# Shaping a minibinder against a TerD domain-containing protein

A phenylalanine on one of the target's strands lies amid the binding site, where two helices of a 93-residue minibinder meet it. The target is a TerD domain-containing protein from Actinomycetes.

Target sequence: MIELTKGQEMALPVDAGVLRMGLGWDKNPSAGGFSSGGNRDVDLDASAVEFGGGQLFDLAFYNNTRTRDGSVEHLGDNTTGSGDGDDETITVDLAKVHRQIDTIFLLVTSYQGHSLEWVANAYCRVVDDQGTELARVTLTLGVPETGVVMARIVRDGEGWTLRAVAEGIAVKLPTESGPKLRAFL

Starting binder: SEELKERLKMAEKLIEAVENEDWDETNRISRDLSGALVYSDIVEANPKLNKLSHDLVPVSDSVFKRGSKKEKEETLKLLRKIRDQLKVAIKAA

Computed backbone of the complex, before any changes:
Amino acid sequence: MIELTKGQEMALPVDAGVLRMGLGWDKNPSAGGFSSGGNRDVDLDASAVEFGGGQLFDLAFYNNTRTRDGSVEHLGDNTTGSGDGDDETITVDLAKVHRQIDTIFLLVTSYQGHSLEWVANAYCRVVDDQGTELARVTLTLGVPETGVVMARIVRDGEGWTLRAVAEGIAVKLPTESGPKLRAFL
Amino acid sequence: SEELKERLKMAEKLIEAVENEDWDETNRISRDLSGALVYSDIVEANPKLNKLSHDLVPVSDSVFKRGSKKEKEETLKLLRKIRDQLKVAIKAA
């Protein structure tokens, strides 16, 4: 397992099968003076956004759980009681990603529009089809924005490269993310 | 090109569904149409239609249930541009 810090990259296995992107965060952050009338829990939603040639192609999120090429699926909240600790899971079958798509962002947003300032230890981990955690990106402290771009997966020859982003983005709804995500291409 | 003619029929049905505020039908057709368009080689080769098709994706994934009159009108404007560009592409084929 490799822990990637902001800006670091790693090549993803060419024949790893379906990757599992586990996303999670601390539900009761205590470090920010939480008692000042704020909500003790922060509900976040994970999404994957696909780009090709600078254009948005597709998204996987709560209101469209599978991309139209079938390559990316949002599995929803931990509804199976898996016990793996992830709050949400998104699967990515890189072999099925349509040839025109060159970039996949993993994004976490507050659907209620709250600042993520109070979120602690938001993470995105990459797990292969054998259950091995290949990489992890962690945002230890929150950001003032309503969303975070956790990671970027970019087509690189016959394979794909994962980049740790861990940077705030002023997006509440994934369907509105396209214009702002272009700055992260 | 029978593919483009089928897509034109879908666009026309979608426009009608939005005009009638049939949001279940709107959601279903818009998702099918956006997928059919963005993955088409013929659409990729037509720059205006290609751009409009990609603009449709986030619209089709939005919740259409309680759109304002403004959102409804903006959606119809996009769909009519797609319909018109499909007609252009059909004639050029």

Every structure and outcome here is computed, and none has been confirmed by experiment. Each design is compared with the parent sequence, the best so far. Residues belong to the binder unless marked as the target's.

## Where helices 2 and 4 meet the target

The sequence containing Arg31 to Ser, His54 to Gln and Asp61 to Ile is predicted to bind far more loosely. In the parent, Arg31 hydrogen-bonds to target Asn64, His54 to the backbone of target Leu56, and Asp61 forms a salt bridge with target Arg68. The mutant cannot be placed reliably, and no single mutation can be blamed.

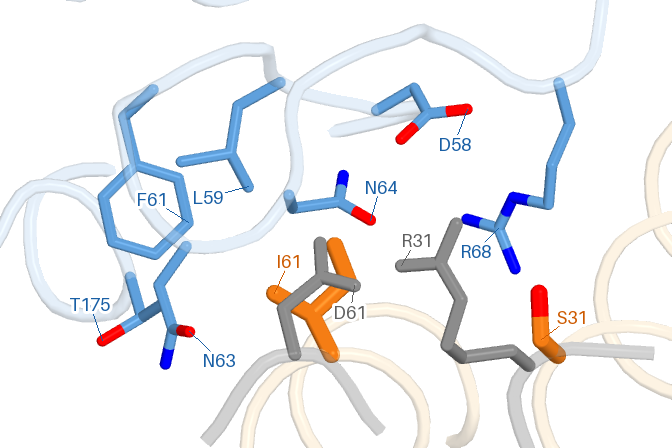
Asp61 to Ile and Arg31 to Ser near target Phe61, Asn64 and Arg68, with old side chains gray, new ones orange and target residues blue. Only one of the repeated predictions is pictured each time, with dashes for its possible hydrogen bonds; the text follows the consensus of the predictions, so the two can differ.

Upon mutating Gly35 to Val, Lys51 to His and His54 to Trp, the complex is predicted to form far less readily. Val35 leans on target Arg68 and His51 hydrogen-bonds to target Gln55. Trp54 reaches target Gly52 and Gln100 but lacks the bond to target Leu56. The binder shifts, suggesting that the added bulk fits poorly despite the new contacts.

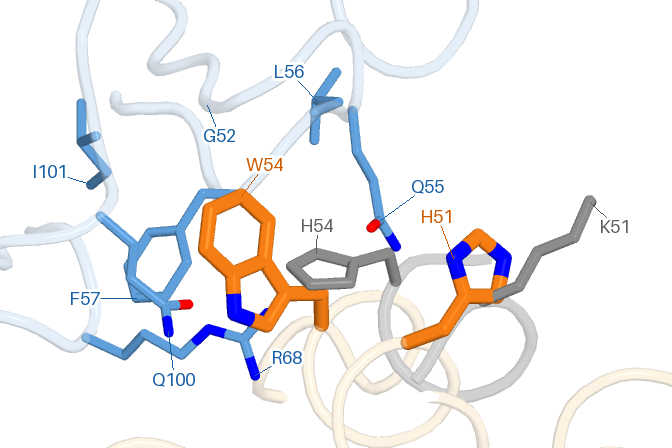
His54 to Trp and Lys51 to His near target Gln55, Phe57 and Gln100.

Following mutation of Val38 to Glu, predicted binding is greatly reduced. Val38 only grazes target Phe57 and Gln100, and the mutant has no dependable binding orientation. A longer, charged side chain may be hard to accommodate beside the aromatic ring.

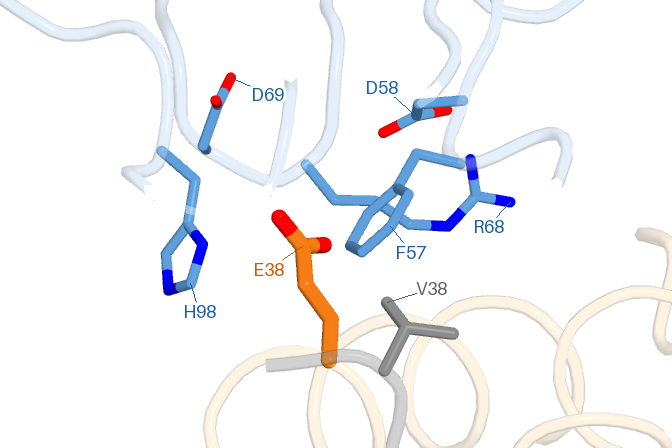
Val38 to Glu, overlaid on the parent's pose, near target Phe57, Asp58 and Asp69.

## Helix 3 and the target's loops

The sequence containing Glu44 to Tyr is expected to bind much more loosely. On helix 3, Glu44 pairs with target Arg99 and rests against target Gln100. The bulky ring may suit this polar patch poorly, but the modelled complex is too uncertain to tell.

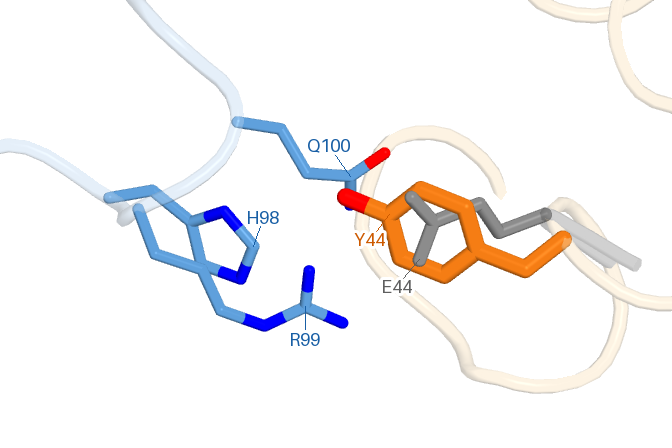
Glu44 to Tyr beside target His98, Arg99 and Gln100.

Upon mutating Asp61 to Leu, Gly67 to Asp and Glu71 to Lys, the complex is predicted to form far more readily. On helix 4, Leu61 keeps the packing against target Leu59, Phe61 and Asn64. It gives up the salt bridge to target Arg68 but removes a negative charge near target Asp58, plausibly a good trade on this partly hydrophobic surface. Positions 67 and 71, on helix 5, make no lasting target contact before or after. All three mutations enter the parent sequence.

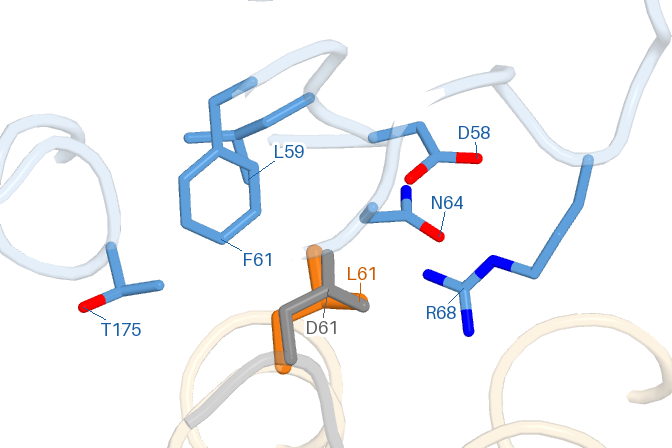
Asp61 to Leu among target Asp58, Leu59, Phe61 and Asn64.

## Around target Phe57 and Gln100

Following mutation of Tyr39 to Asn, Ser40 to Leu and Glu44 to His, computed binding is sharply reduced. Tyr39 on helix 2 spans target Phe57, Arg68, Asp69 and His98, whereas Asn39 merely brushes that histidine. Position 40 stays off the target, and His44 trades the salt bridge for a hydrogen bond to target Gln100. Lost aromatic packing may contribute, though it is not tested alone.

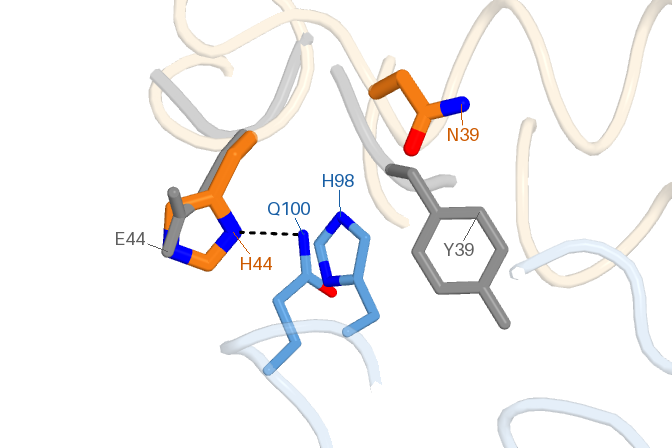
Tyr39 to Asn and Glu44 to His near target His98 and Gln100, with the parent overlaid on the new pose.

The sequence containing Val38 to Phe is predicted to bind far more loosely. In this parent, Val38 sits against target Phe57, while the mutant gives no trustworthy arrangement. Since glutamate and phenylalanine both fare badly, limited room is a likelier explanation than charge alone.

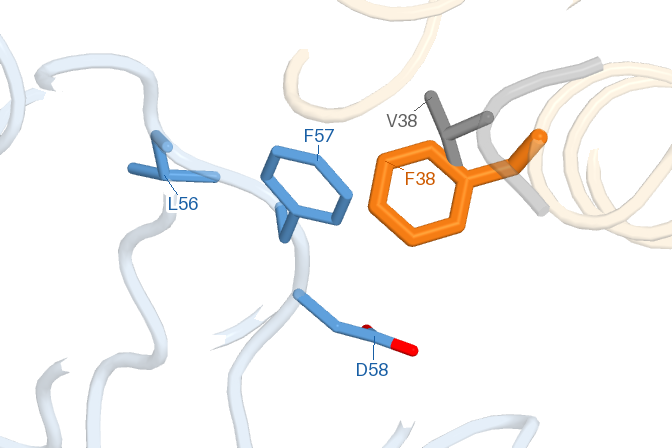
Val38 to Phe beside target Leu56, Phe57 and Asp58.

Upon mutating Tyr39 to Asp, Asn50 to Gln and Lys51 to Tyr, the complex is expected to form much less readily. Asp39 retains none of the tyrosine's packing, and Tyr51 loses a faint contact with target Gln55. Gln50 hydrogen-bonds to target Gln100, but the binder moves and Asp41 loses its salt bridge to target Arg99. Tyr39 may therefore help hold the binder in position.

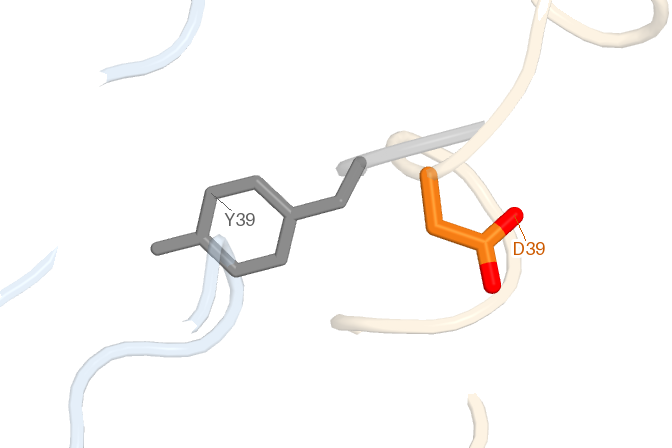
Tyr39 to Asp, with the parent overlaid on the new pose and no target residue close enough to draw.

Following mutation of Glu44 to Gln, predicted binding is essentially unaltered. The salt bridge to target Arg99 disappears and contact with target Gln100 becomes marginal. That charge pair thus seems dispensable, so its loss probably does not explain the tyrosine result. The parent sequence keeps Glu44.

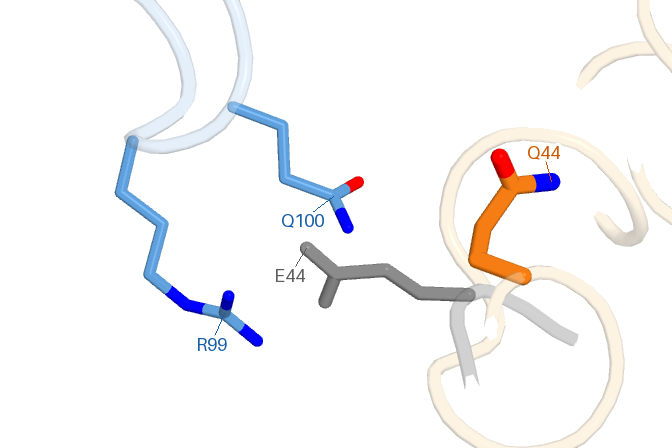
Glu44 to Gln beside target Arg99 and Gln100.

## The end of helix 4 and helix 5

The sequence containing Tyr39 to Asn, Pro58 to Ser and Leu61 to Gln is modelled as binding far more loosely. Polar side chains replace residues that lie against target Phe57, Leu56 and Leu59, respectively. Weaker hydrophobic packing is a reasonable guess, but there is no reliable structure to check it against.

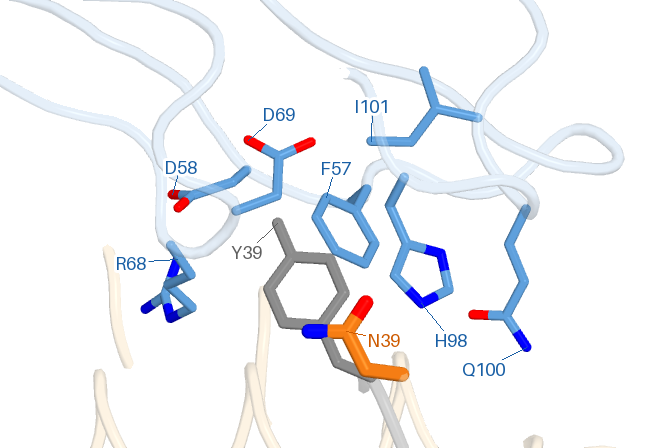
Tyr39 to Asn near target Phe57, Arg68, Asp69 and His98.

Upon reverting Leu61 to Asp, the complex is predicted to form far less readily. Asp61 regains the salt bridge to target Arg68, but loses contact with target Leu59 and again brings its charge near target Asp58. Because Asp67 and Lys71 remain, this design points to Leu61 as the main source of the earlier gain.

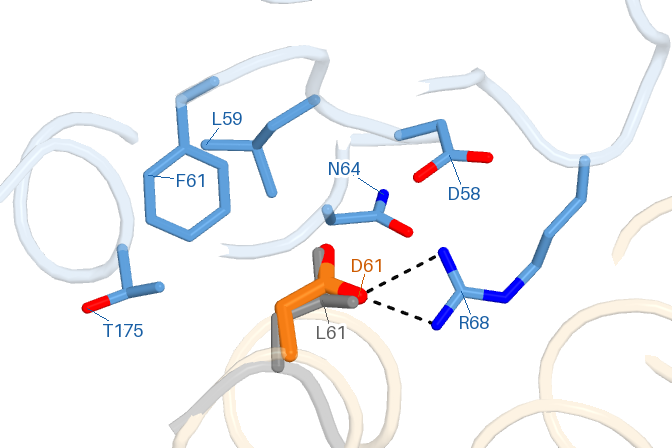
Leu61 to Asp among target Asp58, Leu59, Phe61 and Arg68.

Following mutation of Ser68 to Gly, predicted binding is enhanced. Neither residue at this helix 5 position contacts the target consistently, so the contacts do not explain the gain. Gly68 joins the parent sequence.

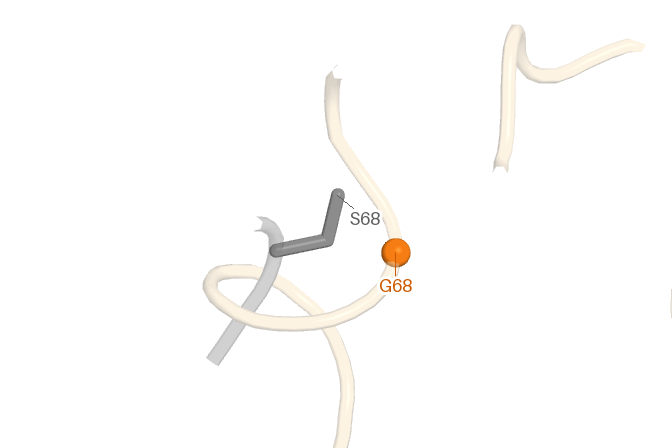
Ser68 to Gly, with the previous parent overlaid on the new pose and no target residue close enough to draw.

## From the target's Leu56 strand to its Arg68 loop

The sequence containing His54 to Tyr is predicted to bind much more loosely. Tyr54 still lies against target Gln55 and Phe57, but the hydrogen bond to the backbone of target Leu56 is gone, and Leu61 parts from target Phe61. Histidine seems to offer a compact ring with a well-placed hydrogen-bonding nitrogen.

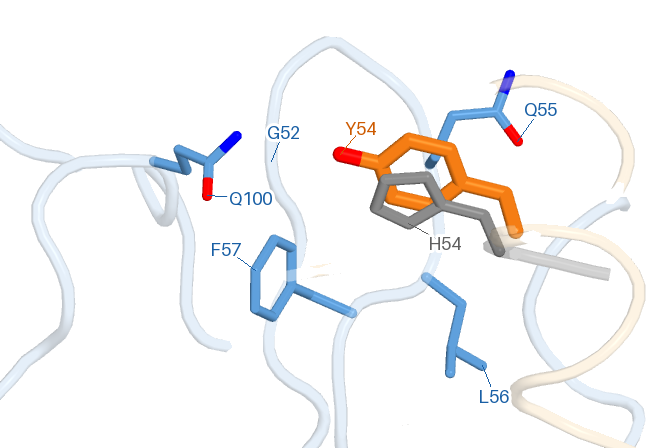
His54 to Tyr beside target Gln55, Leu56 and Phe57.

Upon mutating Pro58 to Val, the complex is expected to form less readily. Pro58 nestles against target Leu56 and Thr175, whereas Val58 only skims the threonine. Neighboring Val57 also loses its packing against target Leu56 and Phe57, suggesting that proline shapes this stretch of helix 4 to fit the strand.

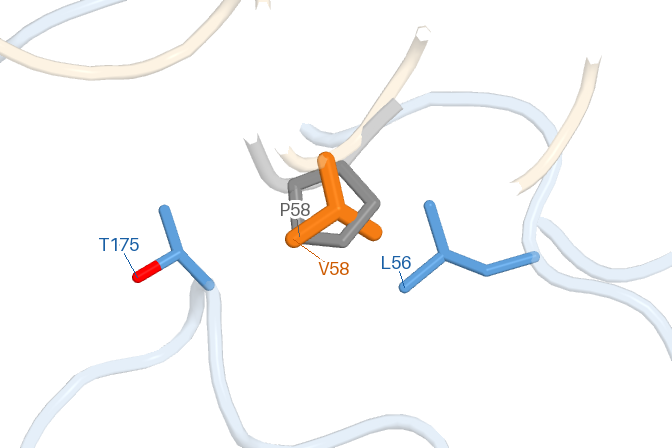
Pro58 to Val near target Leu56 and Thr175.

Following mutation of Arg31 to Lys, Pro58 to Ile and Leu61 to Asp, computed binding is greatly reduced. Lys31 preserves the hydrogen bonds to target Asn63 and Asn64. Ile58 loses target Thr175, Val57 again loses its strand contacts, and Asp61 sits near target Asp58. The aspartate, already costly alone, probably accounts for much of the decline.

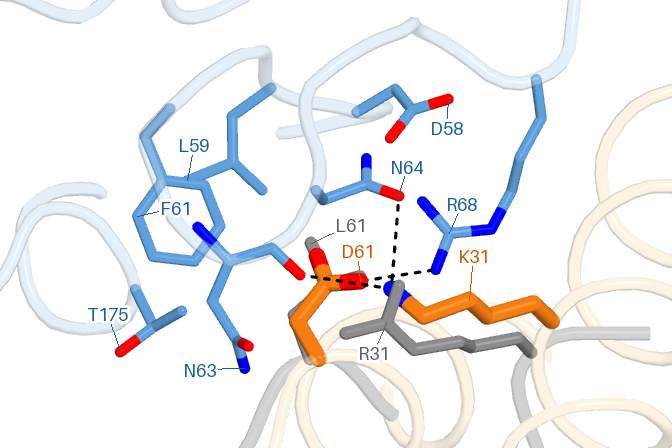
Leu61 to Asp and Arg31 to Lys near target Asp58, Asn63, Asn64 and Arg68.

The sequence containing Arg31 to Ser, Gly35 to Tyr and Ser62 to Thr is predicted to bind more loosely. The short Ser31 drops the hydrogen bonds to target Asn63 and Asn64, and Thr62 loses a slight contact with the former. Tyr35 presses against target Arg68, while Tyr39 and Ser60 lose their contacts with it. The new packing may come at the expense of established interactions.

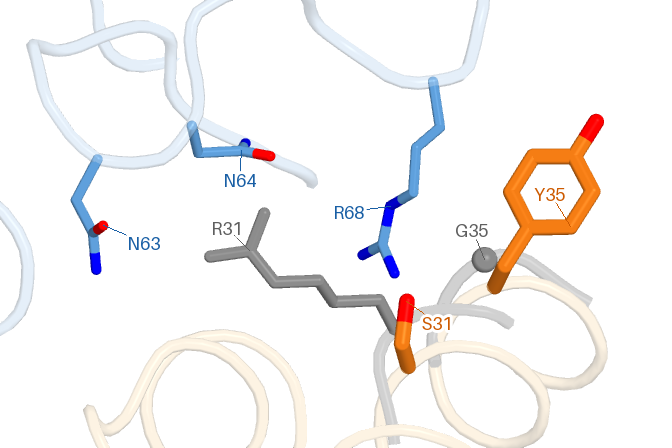
Arg31 to Ser and Gly35 to Tyr near target Asn63, Asn64 and Arg68.

## The interface as a whole

The best design carries Asp61 to Leu, Gly67 to Asp, Ser68 to Gly and Glu71 to Lys, and is predicted to bind far more tightly than the starting binder.

Final binder: SEELKERLKMAEKLIEAVENEDWDETNRISRDLSGALVYSDIVEANPKLNKLSHDLVPVSLSVFKRDGKKKKEETLKLLRKIRDQLKVAIKAA

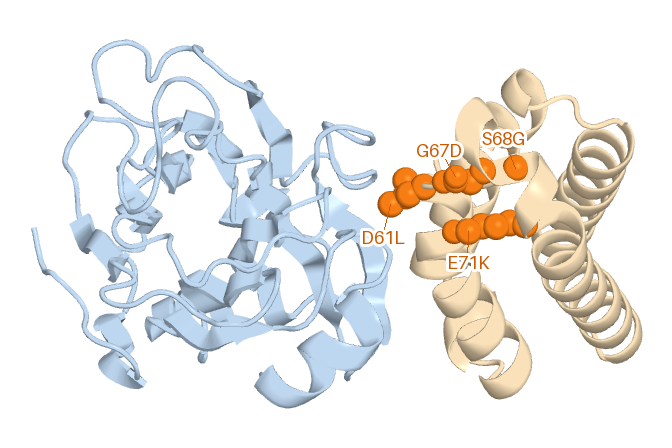
The final complex, with the target pale blue, the binder pale orange and side chains that differ from the start as orange spheres.

The predictions favor leucine at position 61 against target Leu59 and Phe61, histidine at 54 bonding to the backbone of target Leu56, and proline at 58 beside the packing residue Val57. Around target Phe57, they favor compact Val38 and the broad ring of Tyr39, although the evidence for tyrosine comes only from combined mutations.

Polar contacts complete the modelled interface: Arg31 with target Asn63 and Asn64, Ser60 with target Arg68, and Asp41 and Glu44 with target Arg99. Glutamine serves about as well at 44, and Gly68 is favored for reasons the contacts leave open. The predictions argue against aspartate at 61, glutamate at 38, and large aromatic replacements at 38, 44 or 54.